User: My target is an MIT domain-containing protein from a Patescibacteria bacterium, possibly just one domain of it, and my binder is an antibody Fv.

Target: MEIETGKFKKARQLDTILEKADQEKDPKRAIDYYLEAFSFITRNNFELERKDEIKNKIKALQARIELGIPSDKS

Starting Fv: VH: QVQLVESGGGVVQPGRSLRLSCAASGFTFGTPAMHWVRQAPGKGLEWVAVIWRSGIGTSYIESVKGRFTISRDNSKNTLYLQMNSLRVEDTAVYYCALQKNPYLDAFGNWGQGTLVTVSS VL: DVVMTQSPLSLAVTLGQPASISCRSTQSDPELKLLYNLNWFQQRPGQSPRRLIYKQSNRDSGVPDRFSGSESGTDFTLKISRVEAEDVGLYYCMQNNYDEPTFGQGTKVEIK

The predicted pose of the binder on its target:
């Protein structure tokens, strides 16, 4: 029972982080929340299969930022 | 622009507690992930702990797990480190640092640090 | 965990001569390369650390152009083209990837 309760708490905590990421309109802050979720999965060693989904969301947001970034990258 | 001010250090006996604070201002991206880093006298830099933007995600180096608790007040951009069961090897200058994203831009600004001395 | 190994741990340099410090990482995940952020810090005697380089090769604001960073795979290099007296101190590399930052052991730079 305690293991199940702990697993439910971690799952709700992960969902809370991902909800913040999904609702965040600023792509830089959204990446912050997705990185938090990635670290949370790693540290708690659960739902590891979601890491690829989170990486893809981060990559998509990074691409959006790069397209909106002035051409001073050279 | 970004300013970090650590406080709460002091001299204490082993087994006692201290609470460190870090007031941070001038953030470009609101309340980013925040870290504690320490440096024992004459030694290198050692990462201690992180608390992520939401306050839910936290992590610690192994030597402080169960003794130290990182926390934050997002409305004040203030970071805390509650240090319990202090040991002589925890003696160090403690710095706080920011992690800006999306490119994991971390530790671009450092405060003066706060000295914690643990001795009999 | 990612380990950062610095070399040399101590370096004595004649004023005006170049200096080079290496840092090697055990991290090799290509999928997270865009998240991988290798930093170099300077700590002058009695002072707080100061960031010199971020994202492997970008100089931070106010850092002289005699400092440069480069990467080759998991090997990273900080170069000082002409060492000045104010460059005495400790130098650290630090990786900050998708998880926890880790520091190298530090390199002490002295004038001989």
């Amino acid at each position: 029972m305690e293991i199940e309760t702990g697993k439910f708490k971690k799952a709700r905590q992960l969902d809370t982080i991902l909800e913040k990421a999904d609702q965040e309109k600023d792509p830089k802050r959204a990446i912050d929340y997705y990185l938090e979720a990635f670290s949370f999965i790693t540290r708690n060693n659960f739902e590891l299969e979601r890491k690829d989904e989170i990486k893809n969301k981060i990559k998509a947001l990074q691409a959006r930022i790069e397209l909106g970034i002035p051409s001073d990258k050279s | 622009q970004v300013q970090l001010v650590e406080s709460g250090g002091g001299v204490v006996q082993p087994g006692r507690s201290l609470r460190l604070s870090c007031a941070a201002s001038g953030f470009t991206f609101g309340t980013p992930a925040m870290h504690w880093v320490r440096q024992a006298p004459g030694k290198g830099l050692e990462w201690v702990a992180v608390i992520w933007r939401s306050g839910i995600g936290t992590s610690y180096i192994e030597s402080v797990k169960g003794r130290f608790t990182i926390s934050r007040d997002n409305s004040k951009n203030t970071l805390y480190l509650q240090m319990n069961s202090l040991r002589v090897e925890d003696t160090a200058v403690y710095y706080c640092a920011l992690q800006k994203n999306p490119y994991l831009d971390a530790f671009g600004n450092w405060g003066q640090g706060t000295l914690v001395t643990v001795s009999s | 965990d990612v380990v950062m190994t610095q070399s040399p741990l101590s370096l004595a340099v004649t004023l005006g001569q170049p200096a080079s410090i290496s840092c090697r990482s055990t991290q090799s995940d290509p999928e997270l390369k865009l998240l991988y952020n290798l930093n170099w810090f300077q700590q002058r005697p009695g002072q707080s650390p100061r960031r010199l380089i971020y994202k492997q090769s970008n100089r931070d604001s106010g850092v002289p152009d005699r400092f440069s960073g480069s990467e080759s795979g998991t090997d990273f290099t900080l170069k000082i083209s002409r060492v000045e007296a104010e460059d005495v101190g400790l130098y650290y590399c630090m990786q900050n990837n998708y998880d926890e930052p880790t520091f190298g052991q530090g390199t002490k730079v002295e004038i001989k």

What is the site like?

Model: It is helical, mixing nonpolar target residues such as L35, F38 and I58 with charged ones such as D32, E36, R43 and K55. Heavy CDR-H2 and CDR-H3 and light CDR-L1 and CDR-L3 contact it. Numbering is sequential along each chain, not by an antibody scheme. All structures and mutation effects here are computed, not measured experimentally.

User: What does light L34→P do in the first round?

Model: Predicted affinity stays about the same. This CDR-L1 leucine only grazes target Q62, and proline makes no lasting contact. Light Y98 gains packing against target L35 and K55, while heavy I56 loses target F40 and light L32 loses target K55. The starting design remains the parent sequence, on which each mutation is tried.

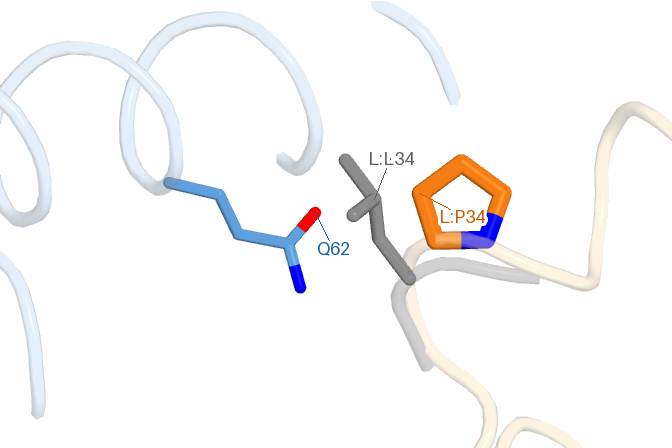
Light L34→P near target Q62, with the old side chain gray, the new one orange and target residues blue. Only one of the repeated predictions is pictured each time, with dashes for its possible hydrogen bonds; the text goes by what most predictions agree on, which may be fewer bonds.

User: And light D29→S?

Model: Predicted affinity increases, and S29 enters the parent sequence. The aspartate, in CDR-L1, only brushes target K55, and serine has no steady partner. Light E31 gains packing on target F38, while heavy I56 loses target F40. The benefit may be indirect, through how the loop settles.

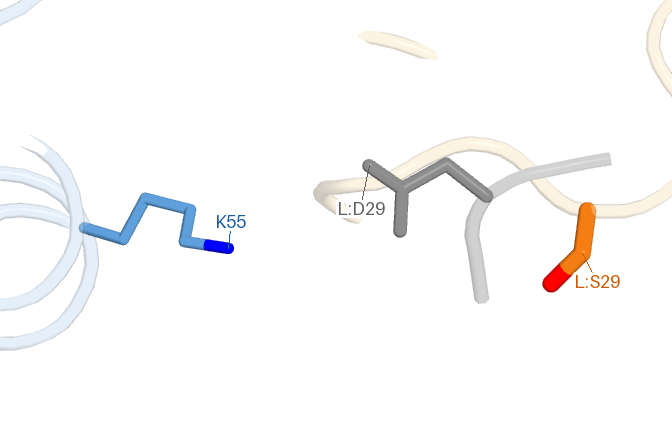
Light D29→S beside target K55.

User: What happens with heavy W52→L?

Model: The modelled interaction gets much weaker. The CDR-H2 tryptophan lies against target L35, E36 and S39, and with leucine the complex has no reliable predicted arrangement. Leucine is probably too small to replace that broad ring.

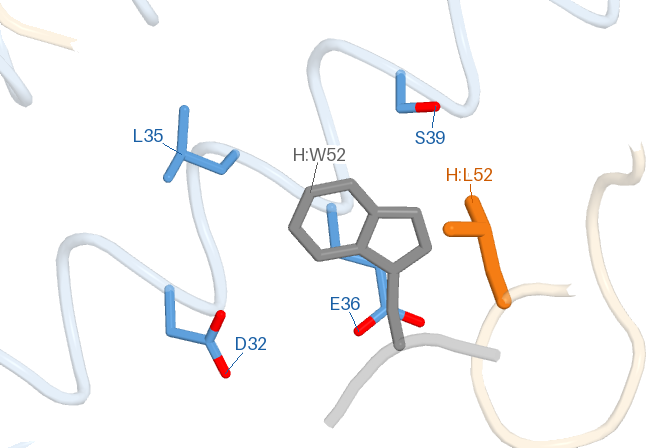
Heavy W52→L with target D32, L35, E36 and S39.

User: What about heavy W52→T?

Model: Predicted affinity drops sharply, and again the Fv cannot be placed with confidence. A short, polar side chain presumably cannot cover the stretch of helix that tryptophan does.

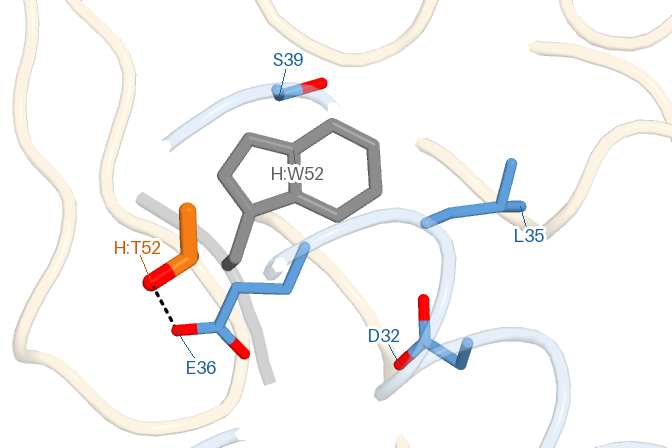
Heavy W52→T with target D32, L35, E36 and S39.

User: How does light L32→F fare?

Model: The modelled interaction is essentially unchanged, so the parent sequence keeps leucine. In CDR-L1, it rests on target K55 and I58. Phenylalanine keeps both and adds target F38, so a ring seems to fit here without offering a clear advantage.

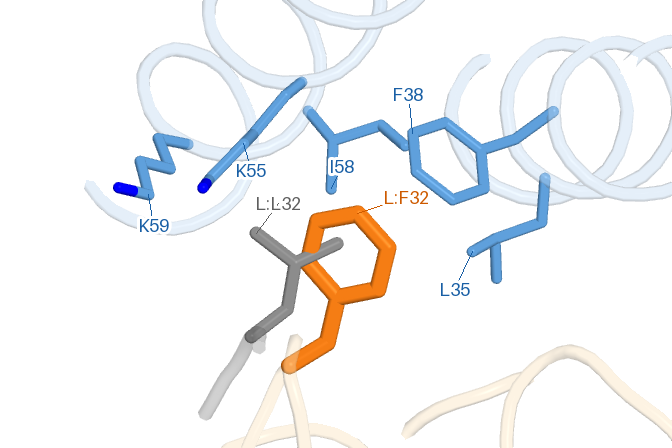
Light L32→F among target L35, F38, K55, I58 and K59.

User: And heavy W52→H?

Model: Predicted affinity decreases. Histidine still meets target E36 but gives up target L35 and S39. Light Y98 trades packing on target F38 for hydrogen bonding to target D32, and light D99 gains a hydrogen bond to target S39. The smaller aromatic ring seems to do only part of tryptophan's job.

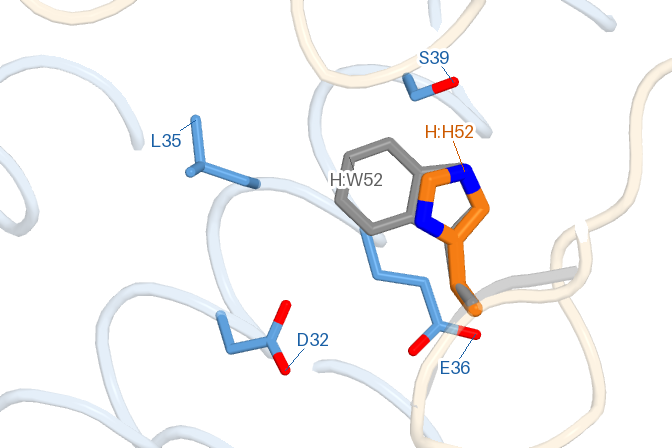
Heavy W52→H with target D32, L35, E36 and S39.

User: What does heavy I56→F do?

Model: It makes the modelled interaction far weaker. Both side chains at this CDR-H2 position contact target Q13, T16 and I17, though nearby heavy S54 loses its packing on target Y33. The bulkier ring may disturb the loop, but the contacts do not explain so large a loss.

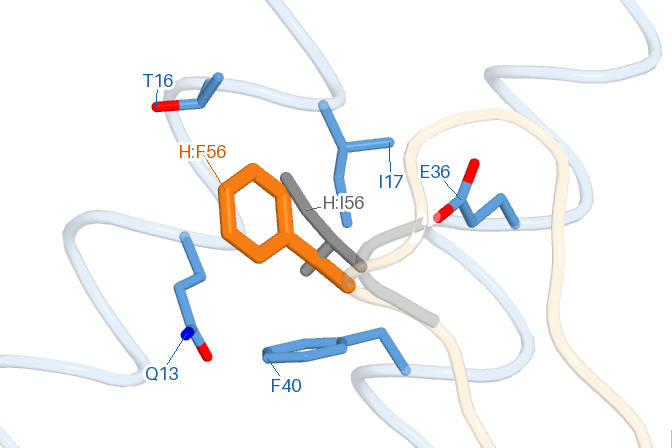
Heavy I56→F near target Q13, T16, I17, E36 and F40.

User: What about heavy P102→L, in CDR-H3?

Model: Predicted affinity goes down. In the parent sequence, proline sits against target L35, whereas leucine touches target K28 and I65 instead. Proline's rigid ring may hold the loop in a shape that suits the site.

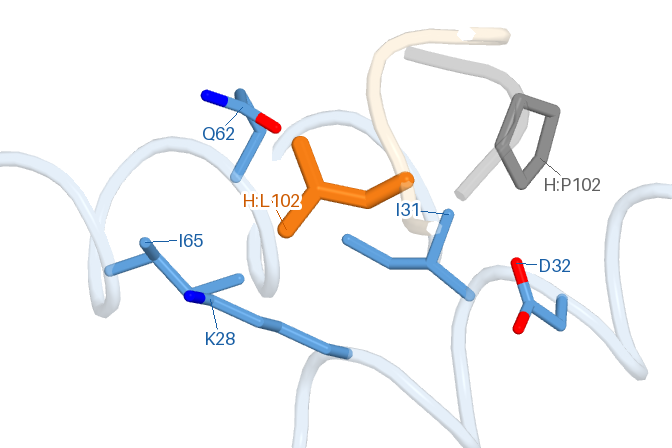
Heavy P102→L, with the old binder overlaid on the new pose, near target K28, I31, D32, Q62 and I65.

User: How does heavy W52→R turn out?

Model: There is a large decrease in predicted affinity, with no dependable structure to inspect. Arginine is long, but also flexible and charged, so size alone apparently cannot replace tryptophan's flat surface against target L35, E36 and S39.

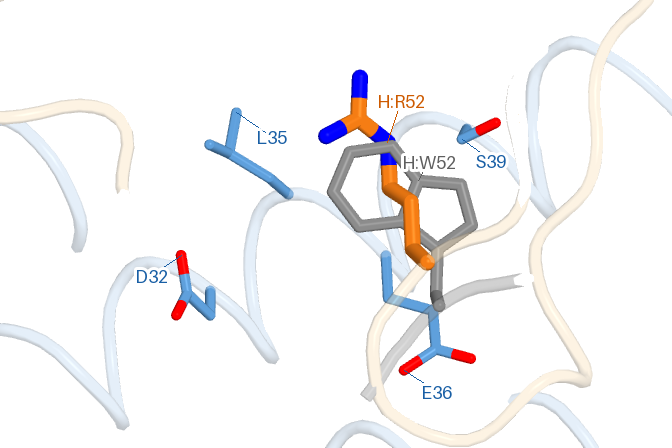
Heavy W52→R with target D32, L35, E36 and S39.

User: And heavy L104→F?

Model: Predicted affinity holds roughly level, and the mutation is not kept. This CDR-H3 leucine has no persistent target contact. Phenylalanine reaches target K73, near the chain's end, where a contact may be too peripheral to matter.

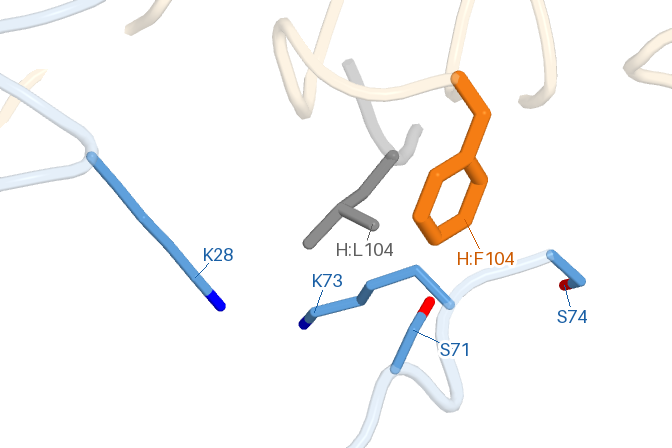
Heavy L104→F near target K28, S71, K73 and S74.

User: What happens with heavy S59→I?

Model: The modelled interaction weakens greatly. This CDR-H2 serine lies against target R43 and hydrogen-bonds to it, while the isoleucine variant yields no trustworthy pose. Losing the hydroxyl, adding branched bulk, or both could be responsible.

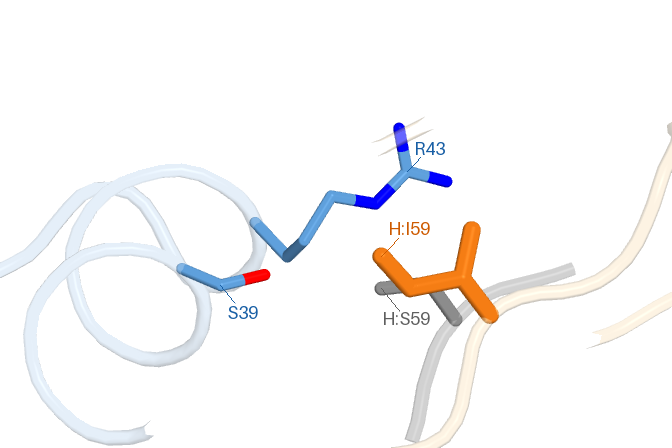
Heavy S59→I beside target S39 and R43.

User: What about light L32→Q?

Model: Predicted affinity decreases. Leucine's packing on target K55 and I58 disappears, and glutamine finds no stable partner. Light E31 also loses target F38, although heavy N101 picks up target I31 and D32. Since phenylalanine is tolerated, this position appears to prefer a nonpolar side chain.

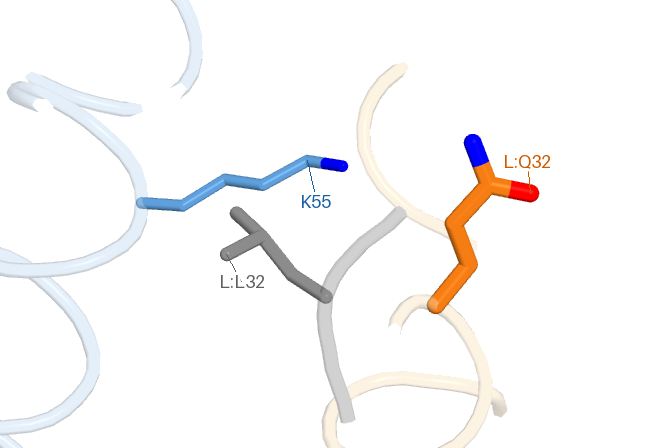
Light L32→Q near target K55, with the old binder overlaid on the new pose.

User: How does light L34→G fare?

Model: The modelled interaction gets stronger, so light G34 joins S29 in the parent sequence. Leucine here packs against target Q62; glycine hardly reaches it, and neighboring light L35 takes up that contact. Glycine's flexibility may let the loop adjust in a way that proline, tried on the starting design, does not.

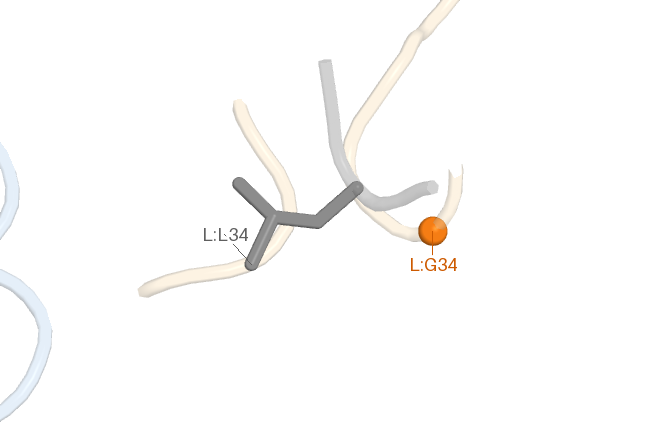
Light L34→G, with the old binder overlaid on the new pose and no target residue close enough to draw.

User: And heavy S54→T?

Model: Predicted affinity shows little change, so serine stays. Threonine preserves this CDR-H2 position's packing on target K20 and Y33 and its backbone and side-chain hydrogen bonds to target E36. It adds packing on that glutamate, while heavy I56 gains target F40 and heavy Y103 gains target Q62. The retained hydroxyl plausibly explains the tolerance.

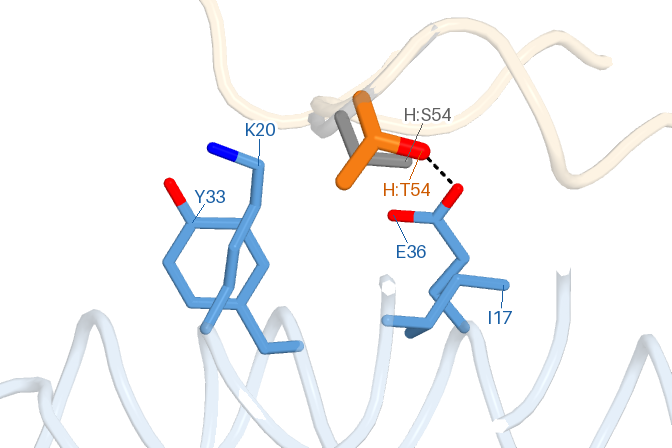
Heavy S54→T among target I17, K20, Y33 and E36.

User: What does heavy G57→T do?

Model: Predicted affinity falls steeply. The backbone of this CDR-H2 glycine hydrogen-bonds to target E36. Threonine keeps that bond, adds a side-chain one, and packs against target E36, S39 and F40, so the contacts do not account for the loss. The loop may need a backbone shape that glycine adopts more easily.

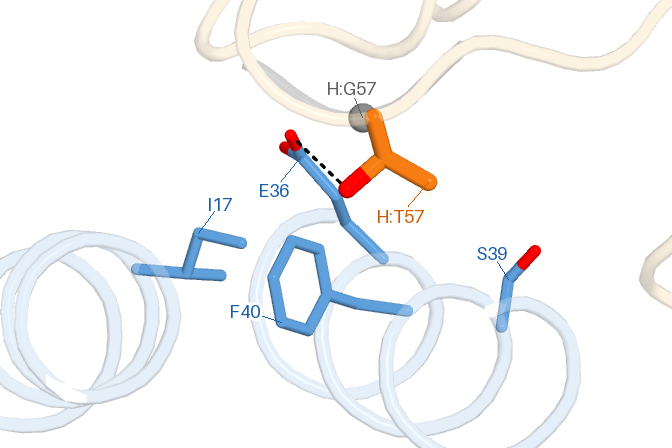
Heavy G57→T near target I17, E36, S39 and F40.

User: What about heavy W52→L on the current parent sequence?

Model: Once more the modelled interaction is much weaker, with no reliable pose. The altered light loop evidently does not make up for losing tryptophan's packing on target L35, E36 and S39.

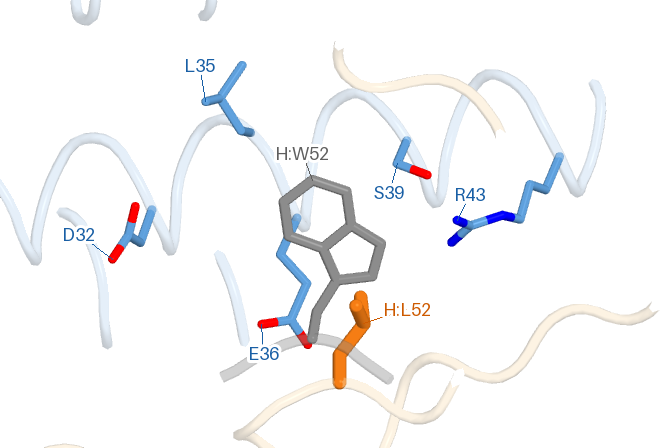
Heavy W52→L with target D32, L35, E36, S39 and R43.

User: Which design comes out best overall?

Model: The one carrying light D29→S/L34→G, with the heavy chain unchanged. Its predicted affinity is higher than the starting design's, and its interface is modelled with confidence.

Final Fv: VH: QVQLVESGGGVVQPGRSLRLSCAASGFTFGTPAMHWVRQAPGKGLEWVAVIWRSGIGTSYIESVKGRFTISRDNSKNTLYLQMNSLRVEDTAVYYCALQKNPYLDAFGNWGQGTLVTVSS VL: DVVMTQSPLSLAVTLGQPASISCRSTQSSPELKGLYNLNWFQQRPGQSPRRLIYKQSNRDSGVPDRFSGSESGTDFTLKISRVEAEDVGLYYCMQNNYDEPTFGQGTKVEIK

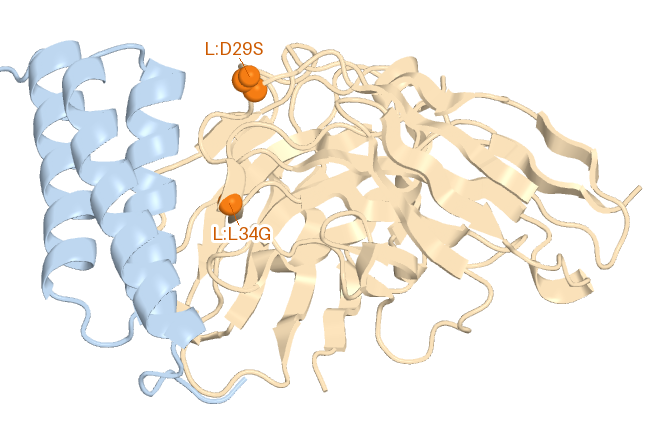
The whole final complex, with the target pale blue, the binder pale orange and the mutated positions as orange spheres.

User: So what does this target want from a binder?

Model: The predictions favor a closely fitted heavy CDR-H2: tryptophan at 52 over target L35, E36 and S39, a small hydroxyl side chain at 54 and glycine at 57 to hydrogen-bond with target E36, isoleucine at 56 and serine at 59. They also favor proline at heavy 102. In the final model, salt bridges link heavy R53 to target D32, light E31 to target K51, and light D99 and E100 to target R43, though no round tests them.

The predicted gains lie in light CDR-L1, with small residues at the interface's edge, serine at 29 and glycine at 34, while light 32 does best as leucine or phenylalanine. The predictions argue against replacing heavy W52, adding bulk at heavy 56, 57, 59 or 102, or putting polar glutamine at light 32. Extra contacts alone do not promise a stronger modelled interaction.